Client: How does a nanobody grip a site made of short strands and glycine-rich loops, with scattered valines, a tryptophan and several aspartates? It offers grease, charge and bare backbone side by side.

The target is a DUF2190 family protein from Desulfovibrionaceae: MAQNHICKGKVLDWTNGTGSDVLSGQAVVVGSIFAVALGDIADGESGVLSISEVYALPKAAEALTQGAKVYWDVDGDPKNGVVGSGALTATALNNVYTGVVMNAAVADAETVNVKINA

The starting nanobody is: QVQLQESGGGLVQAGGSLRLSCAASGTSLSIAPAGWYRQAPGKERELVAGISPSGRTNYADSVKSRFTISRDNAKNTVYLQMNSLKPEDTAVYYCAAVLSPYVPGFYWGQGTQVTVSS

Modelled complex:
């Protein structure tokens, strides 16, 4: 292992400054990093976010092919979810890079499996 | 401390009406996507209705034209008007809101029981 190796880089220590509690499994955007909370993190507290692995996330009503890059549209319309609550899309412009689609998802699917930050 | 408090559930005969309320404390719903989900015993939680910050609304097909979602920003409250209730509408109804653009996903209320008798 190289002398400059620190860790595997699969997690991020994070202090919740959002004004609301973050629950286990919720996504958290930290700069350009799309992360998932590994436990409940109360507002003002520190916890651990996953910045790797595969997660099922809400998607827009569009088909997504295996290997496609997907982006989080903060104002997006998730399939069968609250309008404007956010959704993954293949459209990059003005959206936050999230990761790569692991399994193809049809347009009517509500979620897609994404390897985050891939 | 952020809290979403549902009220207005209860027992009602088929064809009747109920109005659910979701009052928020510790946060503002005026800029938040918010909505109602429901969960019947042994079933997955499902969308009932959603409302965006701009006032766009959406509904599950099973409740369209019978249910109406609205928001009163002065009272920091989201409402679900449920008319022409059917036994199939029996479920625990949950209020949900997105409380931060940096935390995709919902903060949930505790739920209120709606029971529709035939």
């Amino acid at each position: 292992m190289a002398q400059n190796h620190i860790c595997k880089g699969k997690v991020l220590d994070w202090t919740n400054g959002t004004g609301s509690d973050v629950l286990s499994g919720q996504a958290v955007v930290v700069g350009s990093i799309f992360a998932v909370a590994l436990g409940d993190i109360a507002d003002g507290e520190s916890g651990v976010l996953s910045i790797s692995e595969v997660y099922a996330l809400p998607k827009a009503a569009e088909a997504l092919t295996q290997g496609a890059k997907v982006y989080w549209d903060v104002d997006g319309d998730p399939k069968n979810g609250v309008v404007g609550s956010g959704a993954l899309t293949a459209t990059a412009l003005n959206n936050v890079y999230t990761g790569v689609v692991m399994n193809a998802a049809v347009a009517d699917a509500e979620t897609v499996n994404v390897k985050i930050n891939a | 401390q952020v809290q979403l408090q549902e009220s207005g559930g209860g027992l009602v005969q088929a064809g009747g009406s109920l109005r659910l309320s979701c009052a928020a404390s510790g946060t503002s719903l005026s800029i938040a996507p918010a909505g109602w989900y429901r969960q019947a015993p042994g079933k997955e939680r499902e969308l009932v209705a959603g409302i965006s910050p701009s006032g766009r609304t959406n509904y599950a097909d099973s409740v369209k034209s019978r249910f109406t979602i609205s928001r009163d920003n002065a009272k920091n409250t989201v409402y679900l008007q449920m008319n022409s209730l059917k036994p199939e509408d029996t479920a625990v109804y949950y209020c949900a809101a997105v409380l931060s653009p940096y935390v995709p996903g919902f903060y949930w209320g505790q739920g209120t029981q709606v029971t529709v008798s035939s």

Consultant: At the outset, the binder's CDR2 and framework cover the target loop from Asp77 to Val83, while CDR3 reaches the strand from Gln26 to Val29. Numbering is sequential along each chain, not by an antibody scheme. All structures and effects on binding here are computed, not measured. Each mutant is compared with the parent, the best binder so far.

Client: What about Arg56Met + Asn58Asp + Pro104Val? Arg56 forms a salt bridge with target Asp77, Asn58 hydrogen-bonds to the backbone of target Gly81 and Val83, and Pro104 lies against target Ala27, Val29, Phe34 and Trp72.

Consultant: This mutant ranks lower. Val104 gains a backbone bond to target Ala27, but the salt bridge and Asn58's bonds disappear, which probably outweighs it.

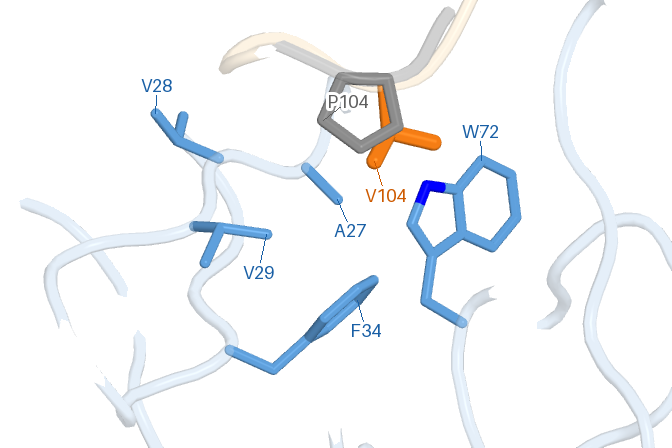
Pro104Val beside target Ala27, Val29, Phe34 and Trp72, with the old side chain gray, the new one orange and target residues blue. In every panel, a dashed line is a polar contact in that particular model; the discussion ignores those that don't recur across predictions.

Client: And Asn58Glu alone, at the residue bonded to target Gly81 and Val83?

Consultant: It ranks far lower, with no reliable binding arrangement predicted. Asparagine can donate hydrogen bonds to backbone carbonyls. Glutamate, like aspartate, cannot, and its extra length may worsen the fit.

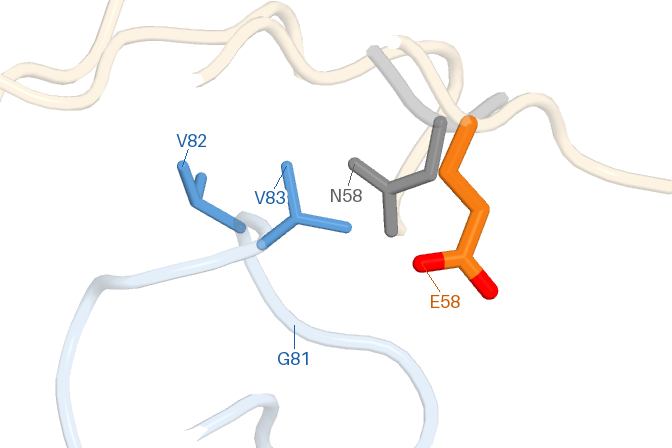
Asn58Glu near target Gly81, Val82 and Val83.

Client: Take Arg56Pro + Pro101Ile + Tyr102Ile. Arg56 pairs with target Asp77, Pro101 grazes target Val74, and Tyr102's backbone bonds to target Val29.

Consultant: The mutant ranks far lower, and its placement is uncertain. Proline cannot form the salt bridge and may distort CDR2, but the three replacements cannot be judged separately.

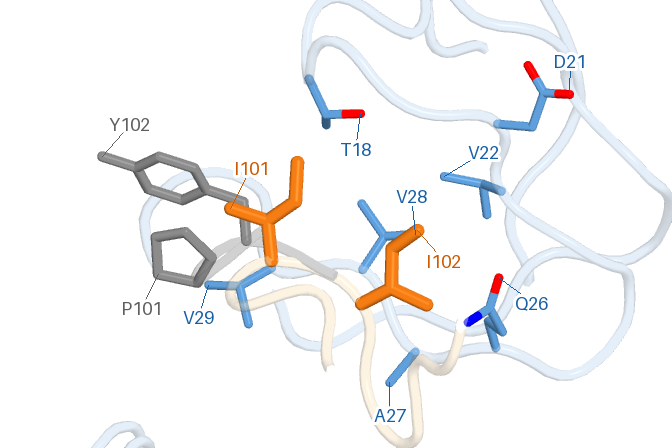
Pro101Ile + Tyr102Ile laid onto the parent's pose, near target Gln26, Ala27, Val28 and Val29.

Client: Arg56 also rests on target Val83, besides pairing with Asp77. What does Arg56Trp do?

Consultant: It ranks lower. Tryptophan keeps the Val83 contact but loses the salt bridge, and Tyr102's bond to target Val29 goes too. Hydrophobic contact apparently cannot substitute for the charge.

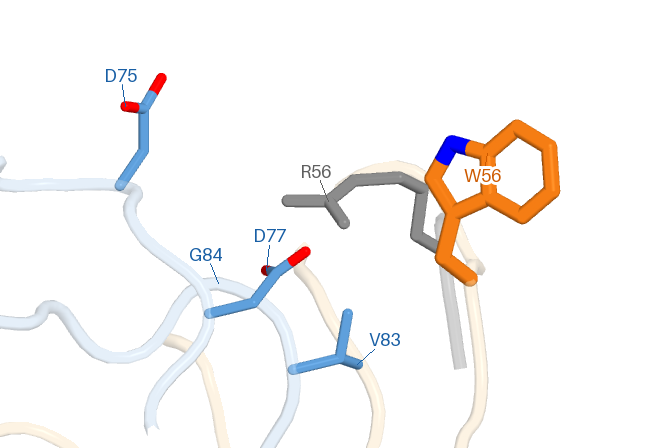
Arg56Trp near target Asp75, Asp77 and Val83.

Client: How about Val98Gln + Pro101Arg + Pro104Ala? Val98 touches target Ser85, Pro101 brushes target Val74, and Pro104 covers the patch around target Ala27 and Trp72.

Consultant: This one ranks higher and becomes the parent. Gln98 bonds to the backbone of target Ser85, while Arg101 lies along target Val74 and forms a salt bridge with Asp75. Ala104 has the backbone NH that proline lacks, and bonds to target Ala27. Any of these could contribute.

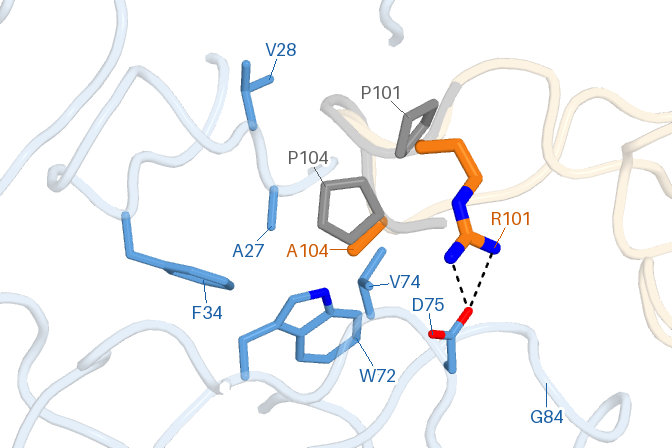
Pro101Arg + Pro104Ala near target Ala27, Trp72, Val74 and Asp75.

Client: Consider Ala34Val + Gly50Arg + Ser100Thr. The old residues only skim the target: Ala34 at Val82, Gly50 at Val82 and Val83, and Ser100 at Thr18 and Ser20.

Consultant: It ranks far lower, without a dependable model of the complex. Arginine may be too large for the space over those valines, though the other replacements could share the blame.

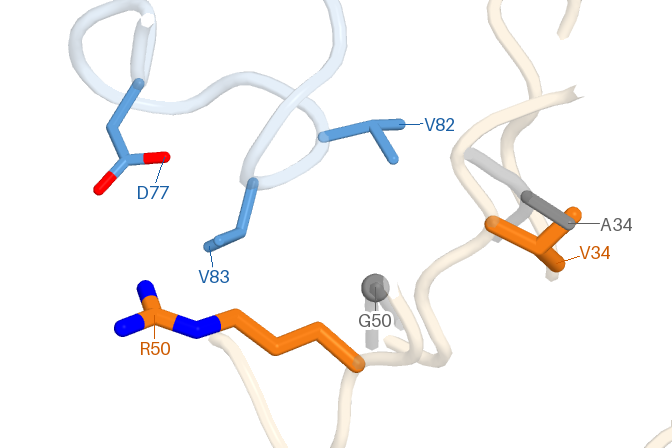
Ala34Val + Gly50Arg near target Asp77, Val82 and Val83.

Client: And Gly50Asn + Arg56Glu + Arg101His? Gly50 borders target Val82 and Val83, while the arginines pair with target Asp77 and Asp75.

Consultant: Far lower is how it ranks, and no clear docking emerges. Both arginines are gone, and Glu56 would bring negative charge toward an aspartate, a plausible source of repulsion.

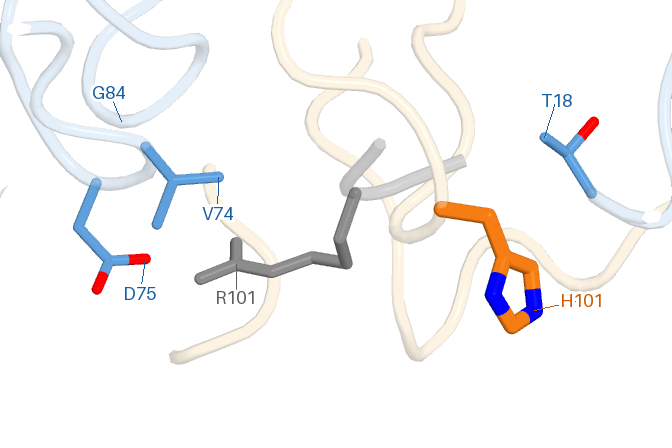
Arg101His laid onto the parent's pose, near target Val74 and Asp75.

Client: Pro33 sits against target Gly84 and Ser85. How does Pro33Ala fare?

Consultant: It ranks lower. Alanine retains only Ser85, and binder Val103 loses touch with target Thr18 and Val22. The ring seems to supply useful contact in this parent.

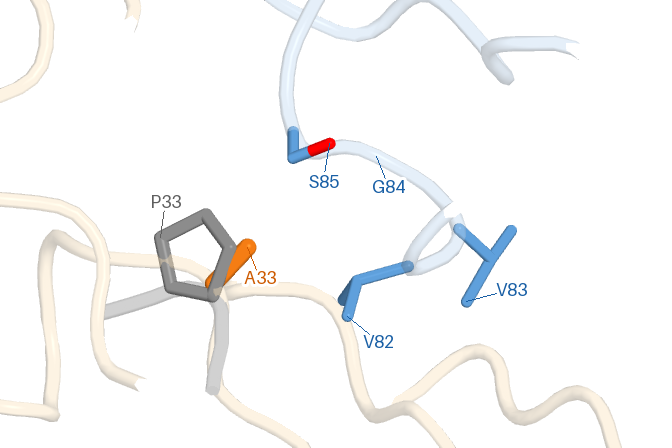
Pro33Ala near target Gly84 and Ser85.

Client: What of Leu29Ala + Pro33Ala + Leu99Met? Leu29 has no lasting contact, Pro33 meets target Gly84 and Ser85, and Leu99 meets target Ser20.

Consultant: The combination ranks higher, and all three are carried forward. Ala33 keeps Ser85, while Ala29 and Met99 make only faint contact. However, binder Thr27 now bonds to target Gly19, and binder Val2 engages target Ser20 and Asp21. Since Pro33Ala alone ranks lower, its companions presumably matter, perhaps by letting CDR1 settle against that loop.

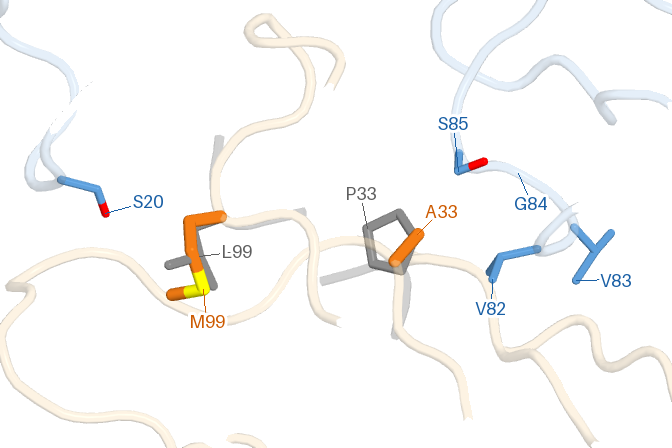
Pro33Ala + Leu99Met near target Ser20, Gly84 and Ser85.

Client: Ser100 has no persistent target contact in this parent. What about Ser100His?

Consultant: It ranks higher and joins the parent. Histidine rests against target Thr18, so its ring probably spans a gap that serine leaves open.

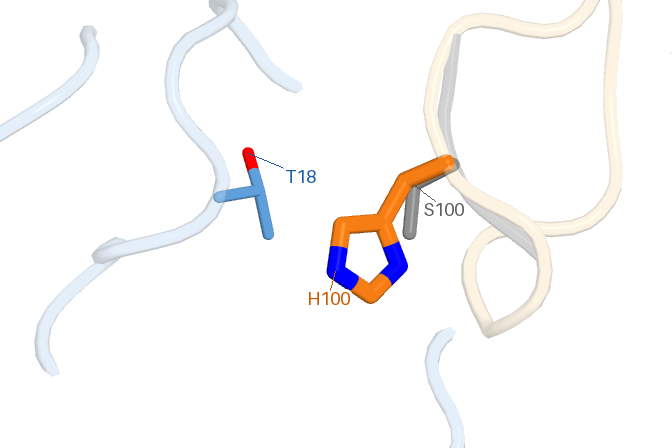
Ser100His beside target Thr18.

Client: And Ala32His, at a CDR1 residue that also lacks lasting contact?

Consultant: This mutant ranks higher and is the new parent, although His32 makes no stable contact either. Elsewhere, binder Tyr107 gains a hydrogen bond to target Gln26 and Arg101 regains target Val74, while Gln98 loses its bond to target Ser85. The effect may be indirect; the contacts do not clearly explain it.

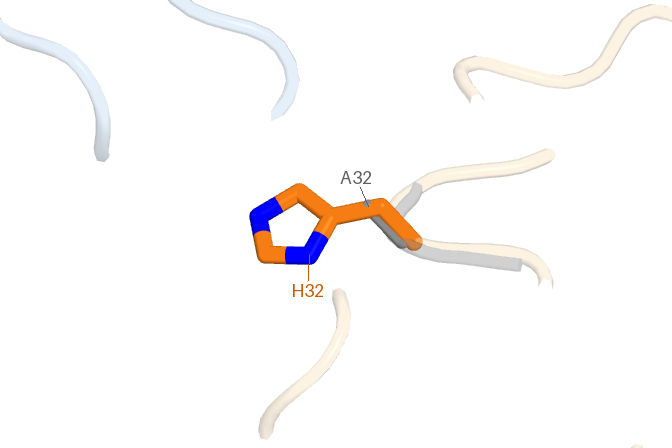
Ala32His, with no target residue close enough to be drawn.

Client: Take Ala34Tyr + Pro53Asn + Met99Ser. The old residues lightly touch target Val82, Gly84 and Ser20, respectively.

Consultant: It ranks lower. The new side chains add no firm contact. Binder His32 gains bonds to target Val74, Asp75 and Gly84, but binder Val2, Arg101 and Tyr107 each lose an interaction, apparently an unfavorable trade.

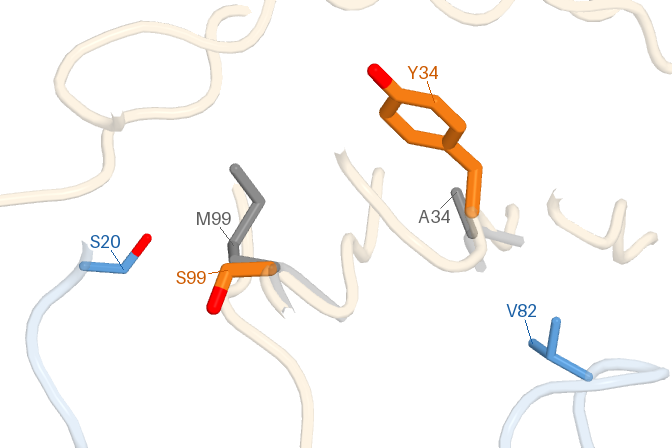
Ala34Tyr + Met99Ser near target Val82 and Ser20.

Client: How about Arg56Met + Gln98Val + Ala104Ser? Arg56 now engages target Asp75 as well as Asp77, Gln98 contacts target Ser85, and Ala104 meets target Ala27 and Trp72.

Consultant: The result ranks lower. Ser104 adds a hydrogen bond to target Ala27, but Met56 holds neither aspartate and Val98 only skims target Ser85. Losing the arginine is a likely cost, as with Arg56Trp.

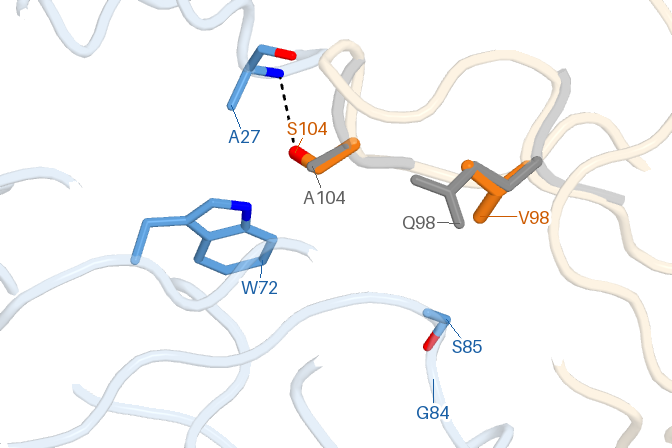
Gln98Val + Ala104Ser near target Ser85, Ala27 and Trp72.

Client: And Gly50Tyr + Pro53Asn + Tyr102Asp? Gly50 and Pro53 graze the target between Val82 and Gly84, while Tyr102 bonds to target Val29 and leans on it and Val74.

Consultant: That mutant ranks far lower. Tyr50 presses against target Val83 and Gly84, Asp102 keeps Val29 but loses Val74, and the binder shifts, shedding N-terminal contacts with target Ser20 and Asp21. Bulk at position 50 may displace it, though no mutant isolates that.

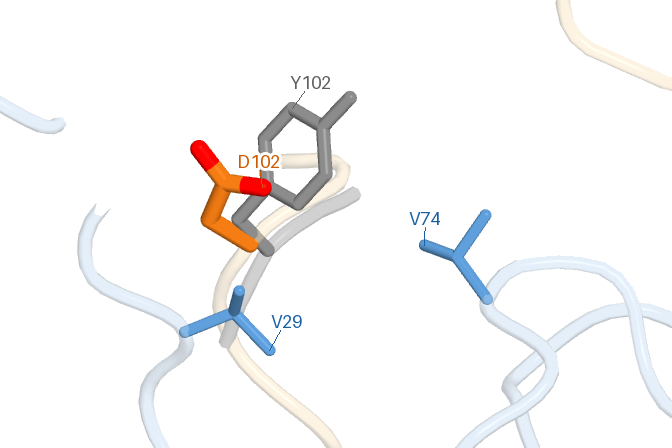
Tyr102Asp near target Val29 and Val74.

Client: What about Tyr102Arg alone, at that residue between target Val29 and Val74?

Consultant: It ranks about level, so the parent stays. Arginine loses Val74 but preserves the Val29 contact and backbone bond, suggesting that the aromatic ring is dispensable.

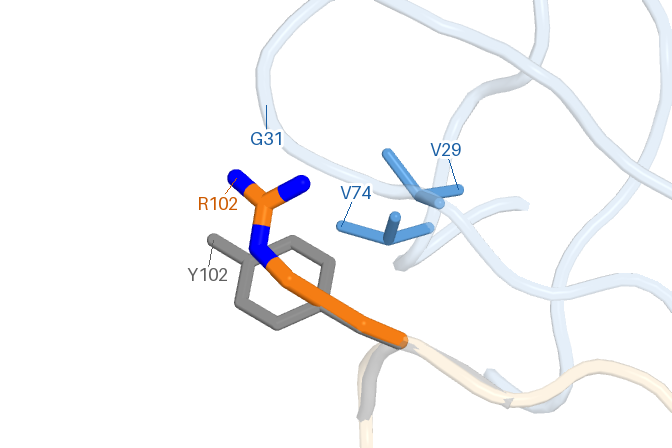
Tyr102Arg near target Val29, Gly31 and Val74.

Client: Thr57 just brushes target Val83. What does Thr57Trp do?

Consultant: The ranking is essentially unchanged, and threonine stays. Tryptophan makes no more contact, so it probably points away from the target.

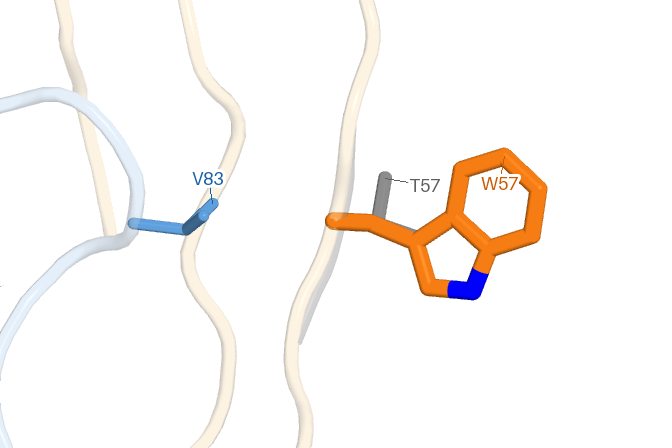
Thr57Trp near target Val83.

Client: And Ile51Val, where isoleucine skims target Val82 and Val83?

Consultant: The two rank alike, and isoleucine is kept. Valine makes the same faint contacts, so the missing methyl group seems unimportant.

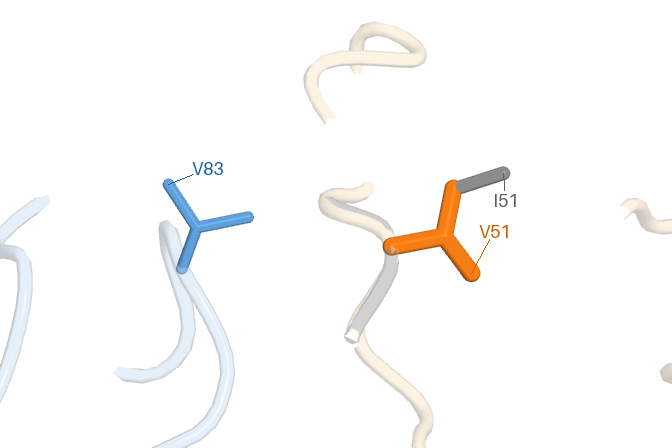
Ile51Val near target Val83.

Client: Ala34 grazes target Val82. How does Ala34Ser do?

Consultant: It ranks about the same and is not adopted. Serine is similarly small, and its hydroxyl finds no partner on the target.

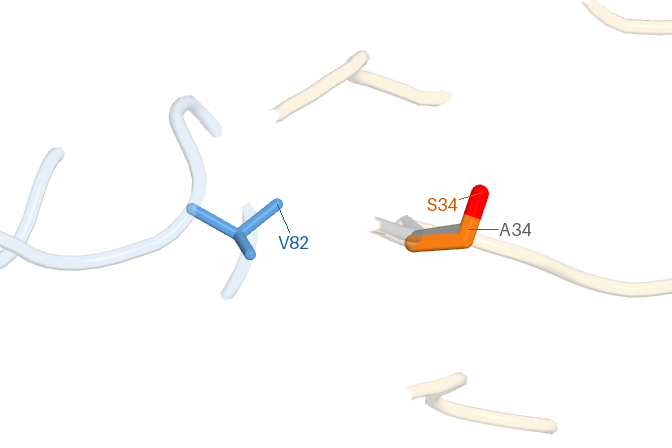
Ala34Ser near target Val82.

Client: Consider Ala34Pro + Ala104Ser + Phe106Val. Ala34 borders target Val82, Ala104 meets target Ala27 and Trp72, and Phe106 covers target Val82 and Ser85.

Consultant: This mutant ranks far lower. Ser104 again adds a bond to target Ala27, but Pro34 has no lasting contact, Val106 misses target Ser85, and the N-terminal contacts with target Ser20 and Asp21 vanish. The missing ring or a backbone strained by proline could be responsible.

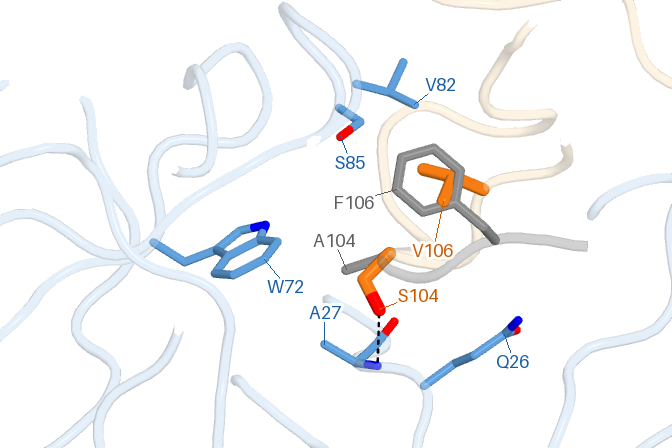
Ala104Ser + Phe106Val near target Ala27, Trp72, Val82 and Ser85.

Client: Which design is best overall?

Consultant: It is the parent carrying Leu29Ala + Ala32His + Pro33Ala + Val98Gln + Leu99Met + Ser100His + Pro101Arg + Pro104Ala. It ranks far higher than the start, and its interface is predicted with confidence.

Its sequence is: QVQLQESGGGLVQAGGSLRLSCAASGTSASIHAAGWYRQAPGKERELVAGISPSGRTNYADSVKSRFTISRDNAKNTVYLQMNSLKPEDTAVYYCAAQMHRYVAGFYWGQGTQVTVSS

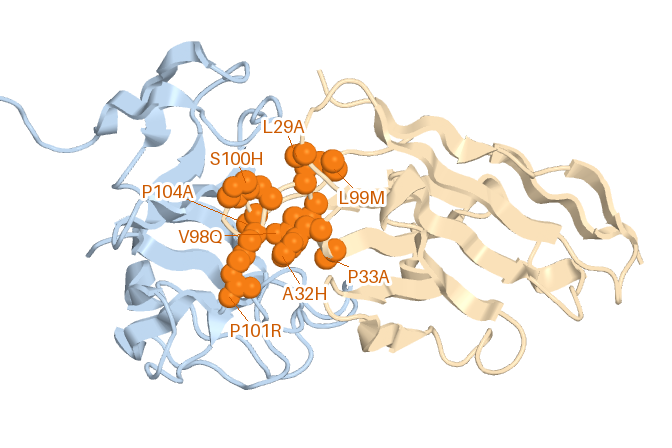
The whole final complex, with the target pale blue, the binder pale orange and side chains that differ from the start as orange spheres.

Client: So what does this target want from a binder?

Consultant: The predictions favor positive charge facing its aspartates, with binder Arg56 at target Asp77 and Arg101 at target Asp75. They also favor hydrogen bonds to its backbone, from the Asn58 amide to target Gly81 and Val83, and from the main chain of binder residues 102 and 104 to target Val29 and Ala27. Single replacements support Arg56, Asn58 and the histidines at 32 and 100; the case for Arg101 and Ala104 rests on combinations.

Around these anchors, binder Tyr37 and Phe106 cover target Val82, His100 meets target Thr18, and CDR1, the N-terminus and Tyr107 hold the target stretch from Gly19 to Gln26. Binder positions 51, 57 and 102 tolerate some change.

The predictions argue against acids at 58 and against losing the arginine at 56. More tentatively, since these replacements never come alone, they discourage enlarging Gly50, putting anything bulkier than serine at 34, or shrinking Phe106.